# A minibinder for an Oscillospiraceae XRE family transcriptional regulator

The target was an XRE family transcriptional regulator from Oscillospiraceae, possibly a single domain of it.

Target sequence: MIFDDVAEVMNKNPVRKIRRITGLNVSRIQSLRCGCTFNLDYSVVAALEKLGYTVKLEKKCTENQNAK

Starting binder: SEKMIMLKYINIFDKLERKDMKKIVKLYKKTGDKKKMLKLMRKALDKIVKKLSKKISKKYGKRLGKAYAKMWAEAYTDEVFEGDFDDYVKEFSN

Here is the predicted structure of the unmutated complex.
């Protein structure tokens, strides 16, 4: 689940560092670190990119048109 | 689950923090006394953390209450307030 990955990223860094890099408030950062937030809006995506991470959409190739 | 309890009380903390910080920022705008405002900010946050961690300890056990308090102690050091004071003033000015 992407939010478990986000929580892992947020737990690798001190809260102050995340706040200074991303601009997220402390309560938002703590919610992300808990792994129970289910709101992946642009602010979270932008924060992850400022921390050096990219959110990618990956197409499930095994479910695509393999009937041939 | 413990994650859902923590999230609930993080959300309660956020509400209480915003209320107190808005009052402190309004007082800062009237007085200009940064040192006093930093002291009030620390005091307000410590009070909220103590209150909520006590509630958690009573309802869900001392281990979880202590974990909750530790989370905020790690997030809100004096260095955070002193280094980011102008950002806090902007954040809570409305």
């Amino acid at each position: 689940m992407i939010f478990d990955d986000v929580a892992e990223v947020m737990n690798k860094n001190p809260v102050r560092k995340i706040r200074r890099i991303t601009g997220l408030n402390v309560s938002r950062i703590q919610s992300l670190r808990c792994g129970c937030t289910f709101n992946l809006d642009y602010s979270v995506v932008a924060a992850l990119e400022k921390l050096g991470y990219t959110v990618k959409l990956e197409k499930k190739c095994t479910e695509n048109q393999n009937a041939k | 689950s413990e994650k859902m309890i923590m999230l609930k009380y993080i959300n309660i903390f956020d509400k209480l923090e915003r209320k107190d910080m808005k009052k402190i920022v309004k007082l800062y705008k009237k007085t200009g006394d940064k040192k006093k405002m930093l002291k009030l900010m620390r005091k307000a946050l410590d009070k909220i953390v103590k209150k909520l961690s006590k509630k958690i300890s009573k309802k869900y056990g001392k281990r979880l209450g202590k974990a909750y308090a530790k989370m905020w102690a790690e997030a809100y050091t004096d260095e955070v307030f002193e280094g980011d004071f102008d950002d806090y003033v902007k954040e809570f000015s409305n």

Every structure and binding effect described here was predicted by computation, not measured.

## Binder helices 1, 3 and 4

The D14T/A75M/Y76R/E91T design had a looser predicted grip on the target than its parent, the starting binder. It removed two acids, in helices 1 and 4, enlarged an alanine in helix 3 and made the adjoining loop tyrosine basic. Neither binder could be placed reliably on the target, so no contact explained the loss, and no single mutation could be blamed.

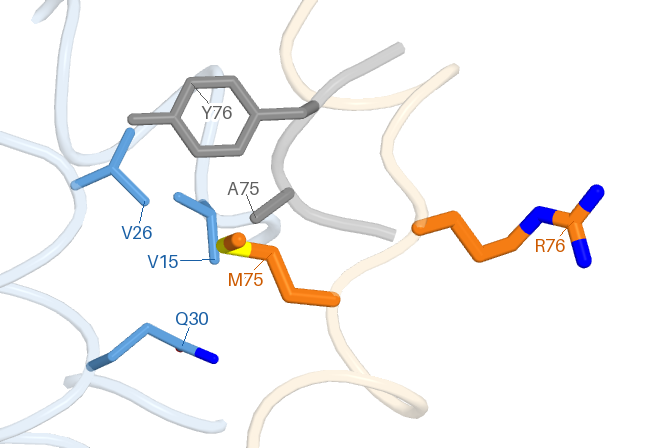
A75M and Y76R near target V15, V26 and Q30, with old side chains in gray, new ones in orange and target residues in blue. Dashes in these pictures mark polar contacts in a single prediction; the discussion ignores those that don't recur across predictions.

With D84Y, the binder was predicted to bind more weakly than the parent. A short acid in helix 4 became a bulky aromatic residue. The binding position stayed uncertain, leaving it open whether charge or size mattered.

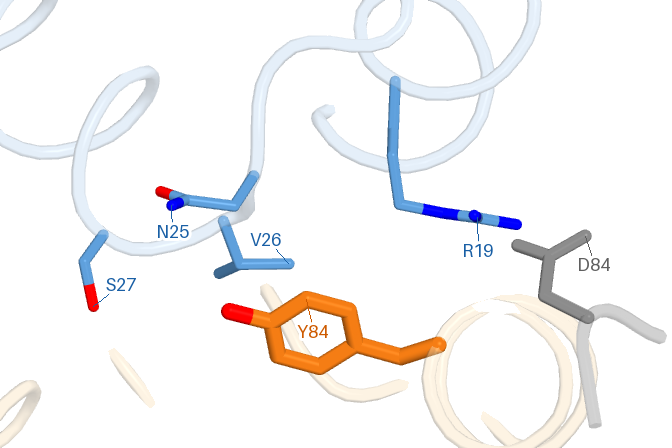
D84Y near target R19, N25, V26 and S27, with the old binder laid onto the new pose.

The Y88H design probably bound less tightly than the parent, although this prediction carried some doubt. Histidine put a smaller, more polar ring on helix 4, but there were no dependable contacts to compare.

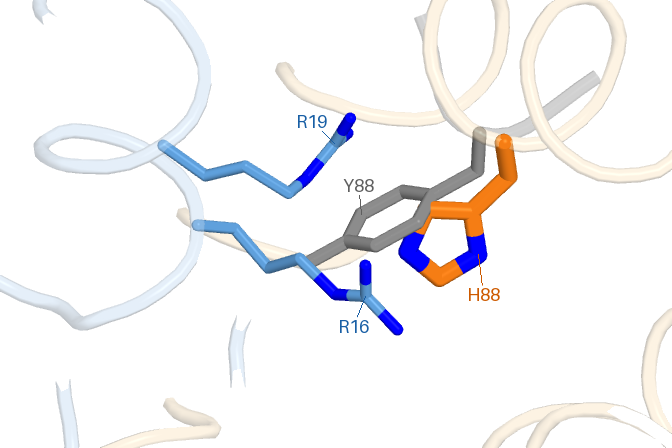
Y88H near target R16 and R19, with the old binder laid onto the new pose.

A75R brought a loss of predicted affinity. It replaced a methyl group in helix 3 with a long, positively charged side chain. The modelled complex was again too uncertain to show why this hurt.

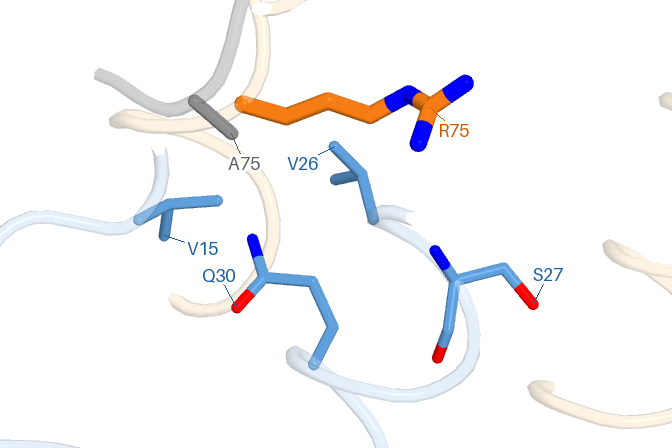
A75R beside target V15, V26, S27 and Q30.

The N11A design's modelled hold on the target was looser than the parent's. Alanine generally suits a helix better than asparagine does, but this change in helix 1 produced no settled binding position, and the cause of the loss was unclear.

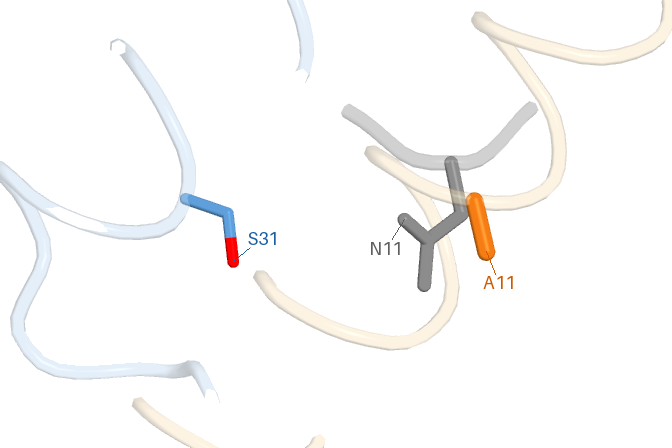
N11A shown with target S31.

F13L was expected to weaken binding. It kept this helix 1 position hydrophobic while removing its ring, and it too left no reliable interface to interpret. The starting binder remained the parent.

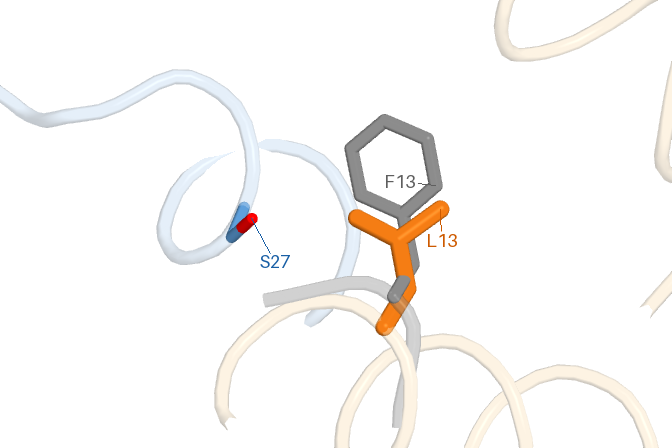
F13L shown with target S27.

## The face toward the target's arginines and V26

The G83L design was predicted to bind far more tightly than the parent, and it became the new parent. With leucine in helix 4, the binder took up a well-defined position, in which L83 rested against target R16. The hydrocarbon stem of an arginine offers a nonpolar surface that leucine can cover and glycine cannot. Replacing a flexible glycine may also have steadied the helix.

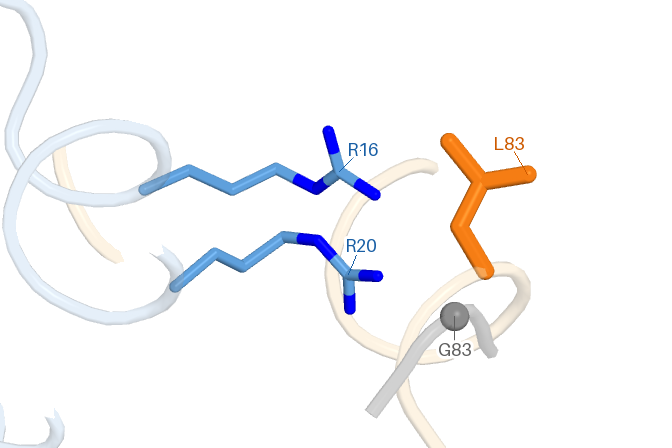
G83L beside target R16 and R20.

F13T left predicted affinity about level, and the parent was kept. Binder F13 had only grazed target S27, and threonine made no lasting contact. In this pose the ring seemed to add little to the interface, so the earlier loss with F13L remained unexplained.

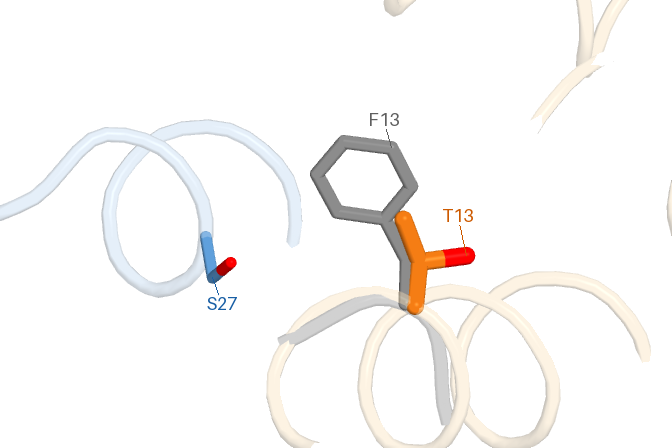
F13T shown with target S27.

The Y76L design's computed grip was much looser than the parent's. Y76, in the binder's loop between helices 3 and 4, had lain against target V26, and with leucine the complex lost its defined arrangement. Hydrophobicity alone was evidently not enough, and the reach and flat face of the ring probably mattered.

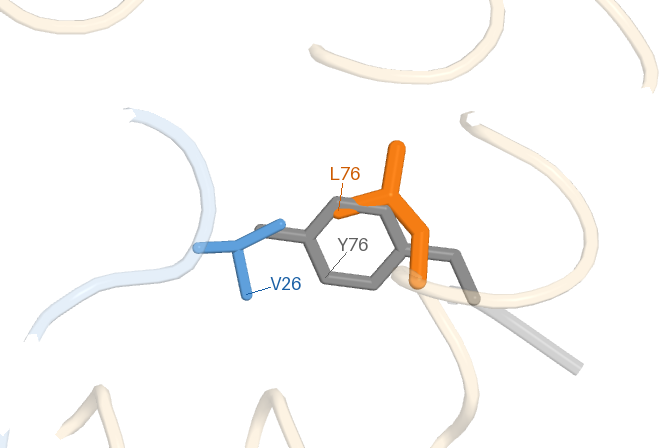
Y76L beside target V26.

With E91N, predicted binding was far weaker than the parent's. The position itself was marginal: the helix 4 glutamate had brushed target N25, and the asparagine brushed target R19. However, binder Y88, about a turn away, lost both its hydrogen bond and its packing with R19. The damage may therefore have been indirect, and removing a negative charge near an arginine-rich surface could have added to it.

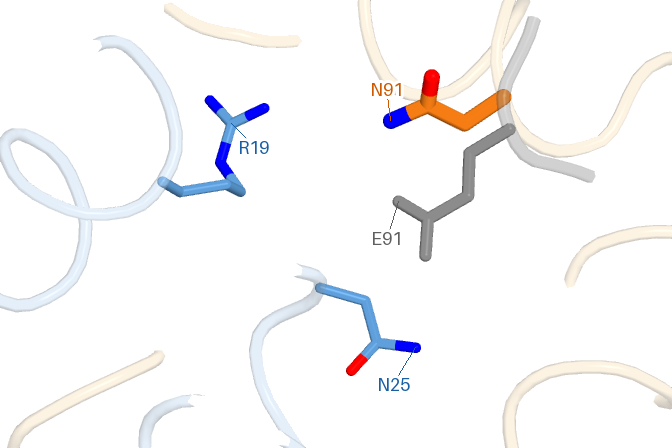
E91N with target R19 and N25.

The D87M design was modelled as binding less tightly than the parent. D87, in helix 4, had formed salt bridges with target R19 and R20, whereas methionine leaned on target N25. Elsewhere, binder M4, L7 and V80 gained packing with target C36, S31 and R19, respectively. The binder lost the salt bridge from its K3 to target D4, along with the L83 packing and D84 salt bridge at target R16. The added packing apparently did not make up for the lost charge pairs.

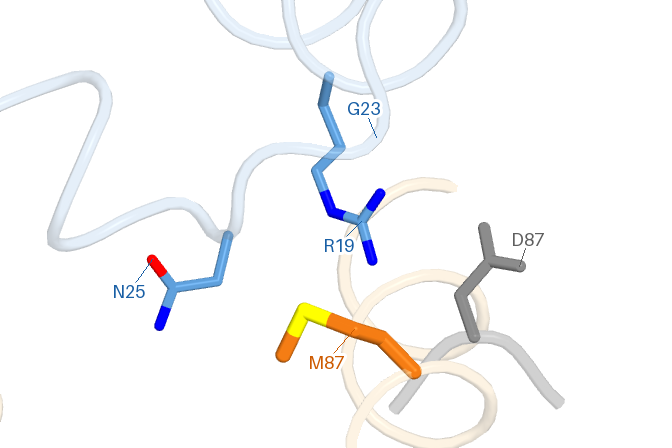
D87M near target R19, G23 and N25, with the old binder laid onto the new pose.

M4L/A75I/D84Y/Y88Q caused a large loss of predicted affinity, and the binder docked differently. In helix 4, D84 had formed salt bridges with target R16, R19 and R20, while Y84 packed against target V26 instead. Binder Y88 had hydrogen-bonded to and packed against R19, but Q88 found no steady partner. In helix 3, A75 had touched target V15, whereas I75 met target Q30 through packing and a backbone hydrogen bond. Binder position 4 made no regular contact in either design. Giving up so many arginine contacts was a plausible cause, though the mutations could not be separated.

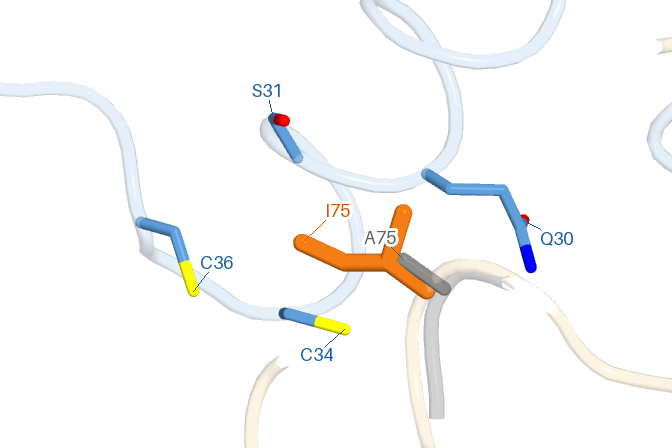
A75I near target Q30, S31, C34 and C36, with the old binder laid onto the new pose.

## Contacts with target Q30 and the basic patch

The K3F/M4S/W72N/Y88E design had a much looser predicted hold than the parent, and no reliable pose. It replaced three of the binder's contact residues: K3 had paired with target D4, W72 in helix 3 had covered target V26, S27 and Q30, and Y88 had engaged target R19. Asparagine offers little of tryptophan's broad surface, which made W72N a reasonable suspect, but that mutation was never tested alone.

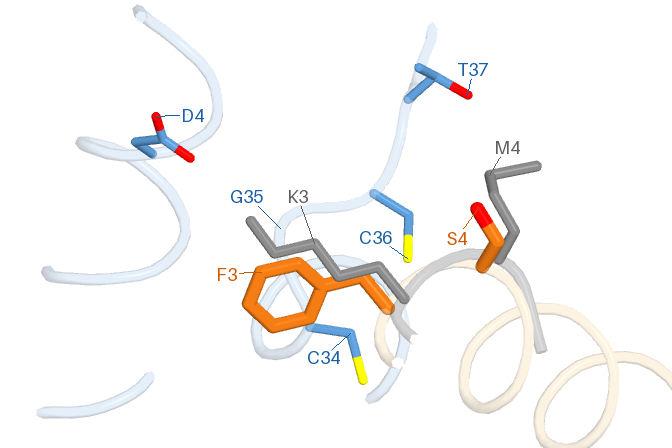
K3F and M4S near target D4, C34, C36 and T37, with the variant laid onto the earlier design's pose.

With V80I, the binder was expected to bind about as strongly as the parent, which was retained. Both branched side chains packed against target R16 from helix 4. There seemed to be room for the extra carbon, but little to gain from it.

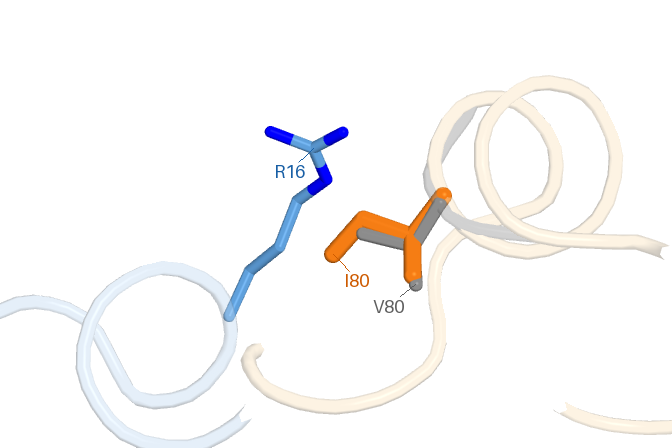
V80I beside target R16.

The M71D design bound far less tightly than the parent in the prediction. M71, in helix 3, had packed against target Q30 and made a backbone hydrogen bond with it. With aspartate, the binder could no longer be placed with confidence. A short, charged side chain probably could not replace methionine's nonpolar surface, and aspartate is also a poorer helix former.

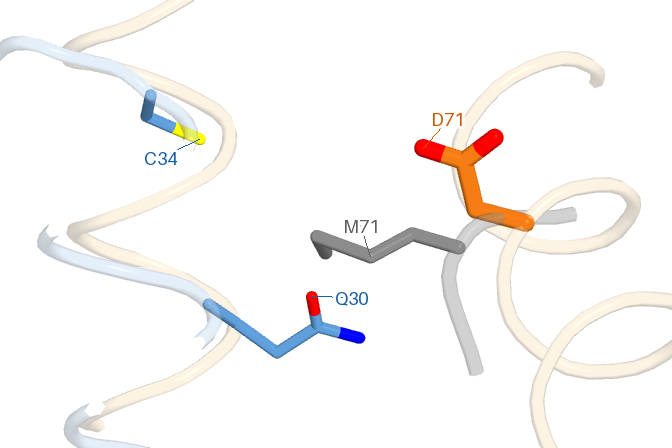
M71D near target Q30 and C34, with the variant laid onto the earlier design's pose.

D84Q gave a gain in predicted affinity and was carried forward with G83L as the new parent. The aspartate's salt bridges to target R16, R19 and R20 gave way to a different network. Q84 hydrogen-bonded to R19 and to the backbone of target V26, and packed against target N25 and V26. Glutamine is longer than aspartate and can both donate and accept hydrogen bonds, which may have let it link these sites where a bulky tyrosine had not helped.

The surrounding contacts changed too. Binder E79 formed a salt bridge with target R20 as binder D87 lost its own, and binder M4 and L7 reached target C36 and S31. The binder's K3 salt bridge to target D4 and its L83 packing on target R16 disappeared. Several of these changes had also accompanied D87M, so they alone were unlikely to explain the gain.

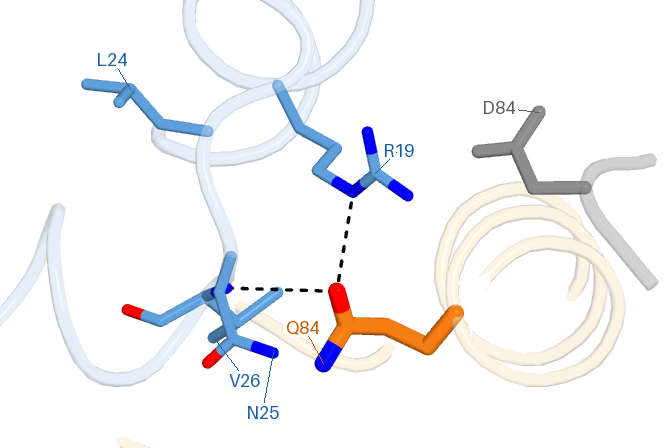
D84Q near target R19, L24, N25 and V26, with the old binder laid onto the new pose.

## Around target S27, Q30 and S31

The I10W design's predicted grip was far looser than the parent's. Binder I10 had sat against target S27 and Q30 from helix 1, and tryptophan left the complex without a dependable arrangement. The large, rigid ring was probably too much for a space that isoleucine already filled.

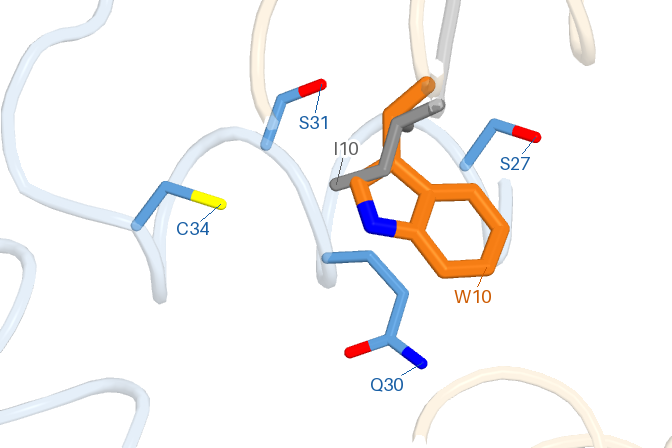
I10W beside target S27, Q30, S31 and C34.

With A75F, computed binding was weaker than the parent's. Alanine had touched only target V15, while phenylalanine also reached target V26 and Q30, and the pose shifted. Binder K3 regained its salt bridge with target D4, and binder I10 and E79 gained packing with target C34 and R16. Meanwhile, binder M4, L7 and I10 came away from target C36, S31 and S27, respectively. The ring may have wedged the binder out of its better fit, consistent with the losses in every design that enlarged position 75.

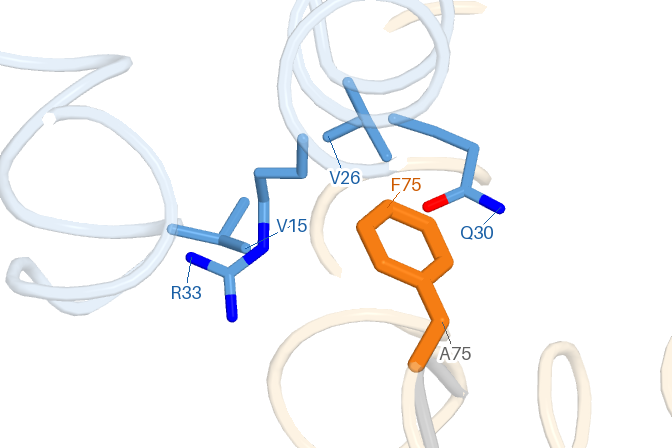
A75F near target V15, V26, Q30 and R33, with the old binder laid onto the new pose.

The M4R/L7N/E17Q/Y68F design was predicted to bind more tightly than the parent, and all four mutations were kept. In helix 1, L7 had simply packed against target S31, whereas N7 hydrogen-bonded to it and packed against target C34 and C36. Binder I10 also gained contact with S31. Binder R4 only skimmed C36, where M4 had packed. Binder position 17 stayed in slight contact with target S27, and position 68 in helix 3 still had no steady partner. An amide suits a serine hydroxyl, so L7N offered the most visible explanation, but no design isolated its contribution.

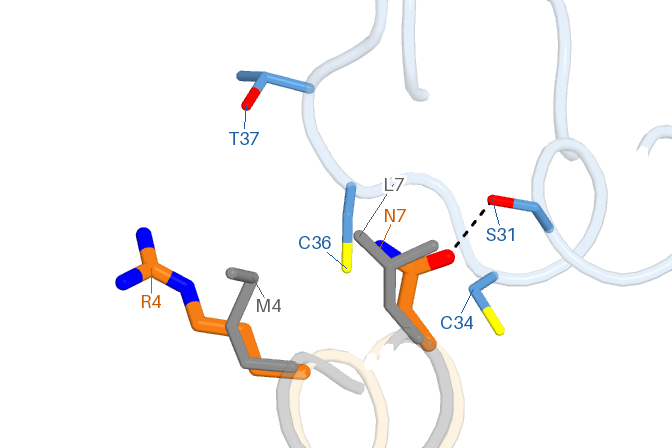
L7N and M4R beside target S31, C34, C36 and T37.

## What the predictions favored at this interface

The best design overall carried M4R/L7N/E17Q/Y68F/G83L/D84Q. It had a confidently modelled interface and far stronger predicted binding than the starting binder.

Final binder: SEKRIMNKYINIFDKLQRKDMKKIVKLYKKTGDKKKMLKLMRKALDKIVKKLSKKISKKYGKRLGKAFAKMWAEAYTDEVFELQFDDYVKEFSN

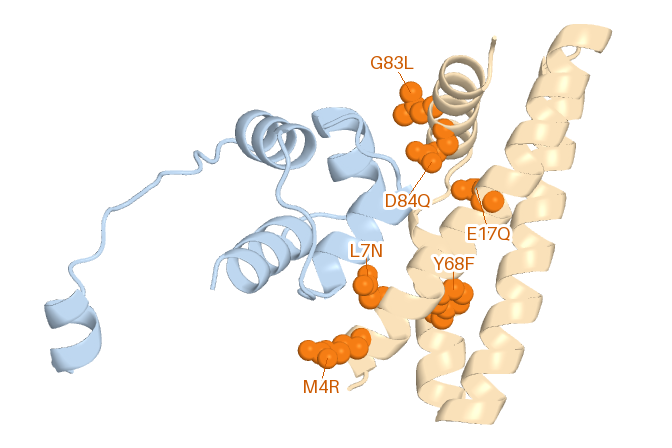
The whole final complex, with the target in pale blue, the binder in pale orange and side chains that differ from the start as orange spheres.

Against the target's arginines, the predictions favored a mixture of nonpolar and acidic side chains on binder helix 4. V80 packed against target R16 and R19, and isoleucine had served about equally well. L83, the mutation that established a defined pose, ended up packing against R19 and making a backbone hydrogen bond with it. Binder E79 and D87 formed salt bridges with target R20 and R19, respectively. At binder position 84, a neutral glutamine linking target R19, N25 and V26 was preferred to an acid. Binder Y88 hydrogen-bonded to target N25.

Around target V15, V26, S27 and Q30, the predictions favored close packing by side chains of the right size. The binder supplied isoleucine at 10, methionine at 71, tryptophan at 72, a small alanine at 75 and an aromatic tyrosine at 76, with D14 also resting on S27. Near target S31, C34 and C36, a small hydrogen-bonding residue such as binder N7 appeared suitable, although it was tested only in combination.

The predictions argued against added bulk at binder positions 10 and 75, aspartate at 71, leucine at 76 and tyrosine at 84. They also disfavored removing the acids at 87 and 91, even though E91 had hardly touched the target, and probably disfavored replacing Y88.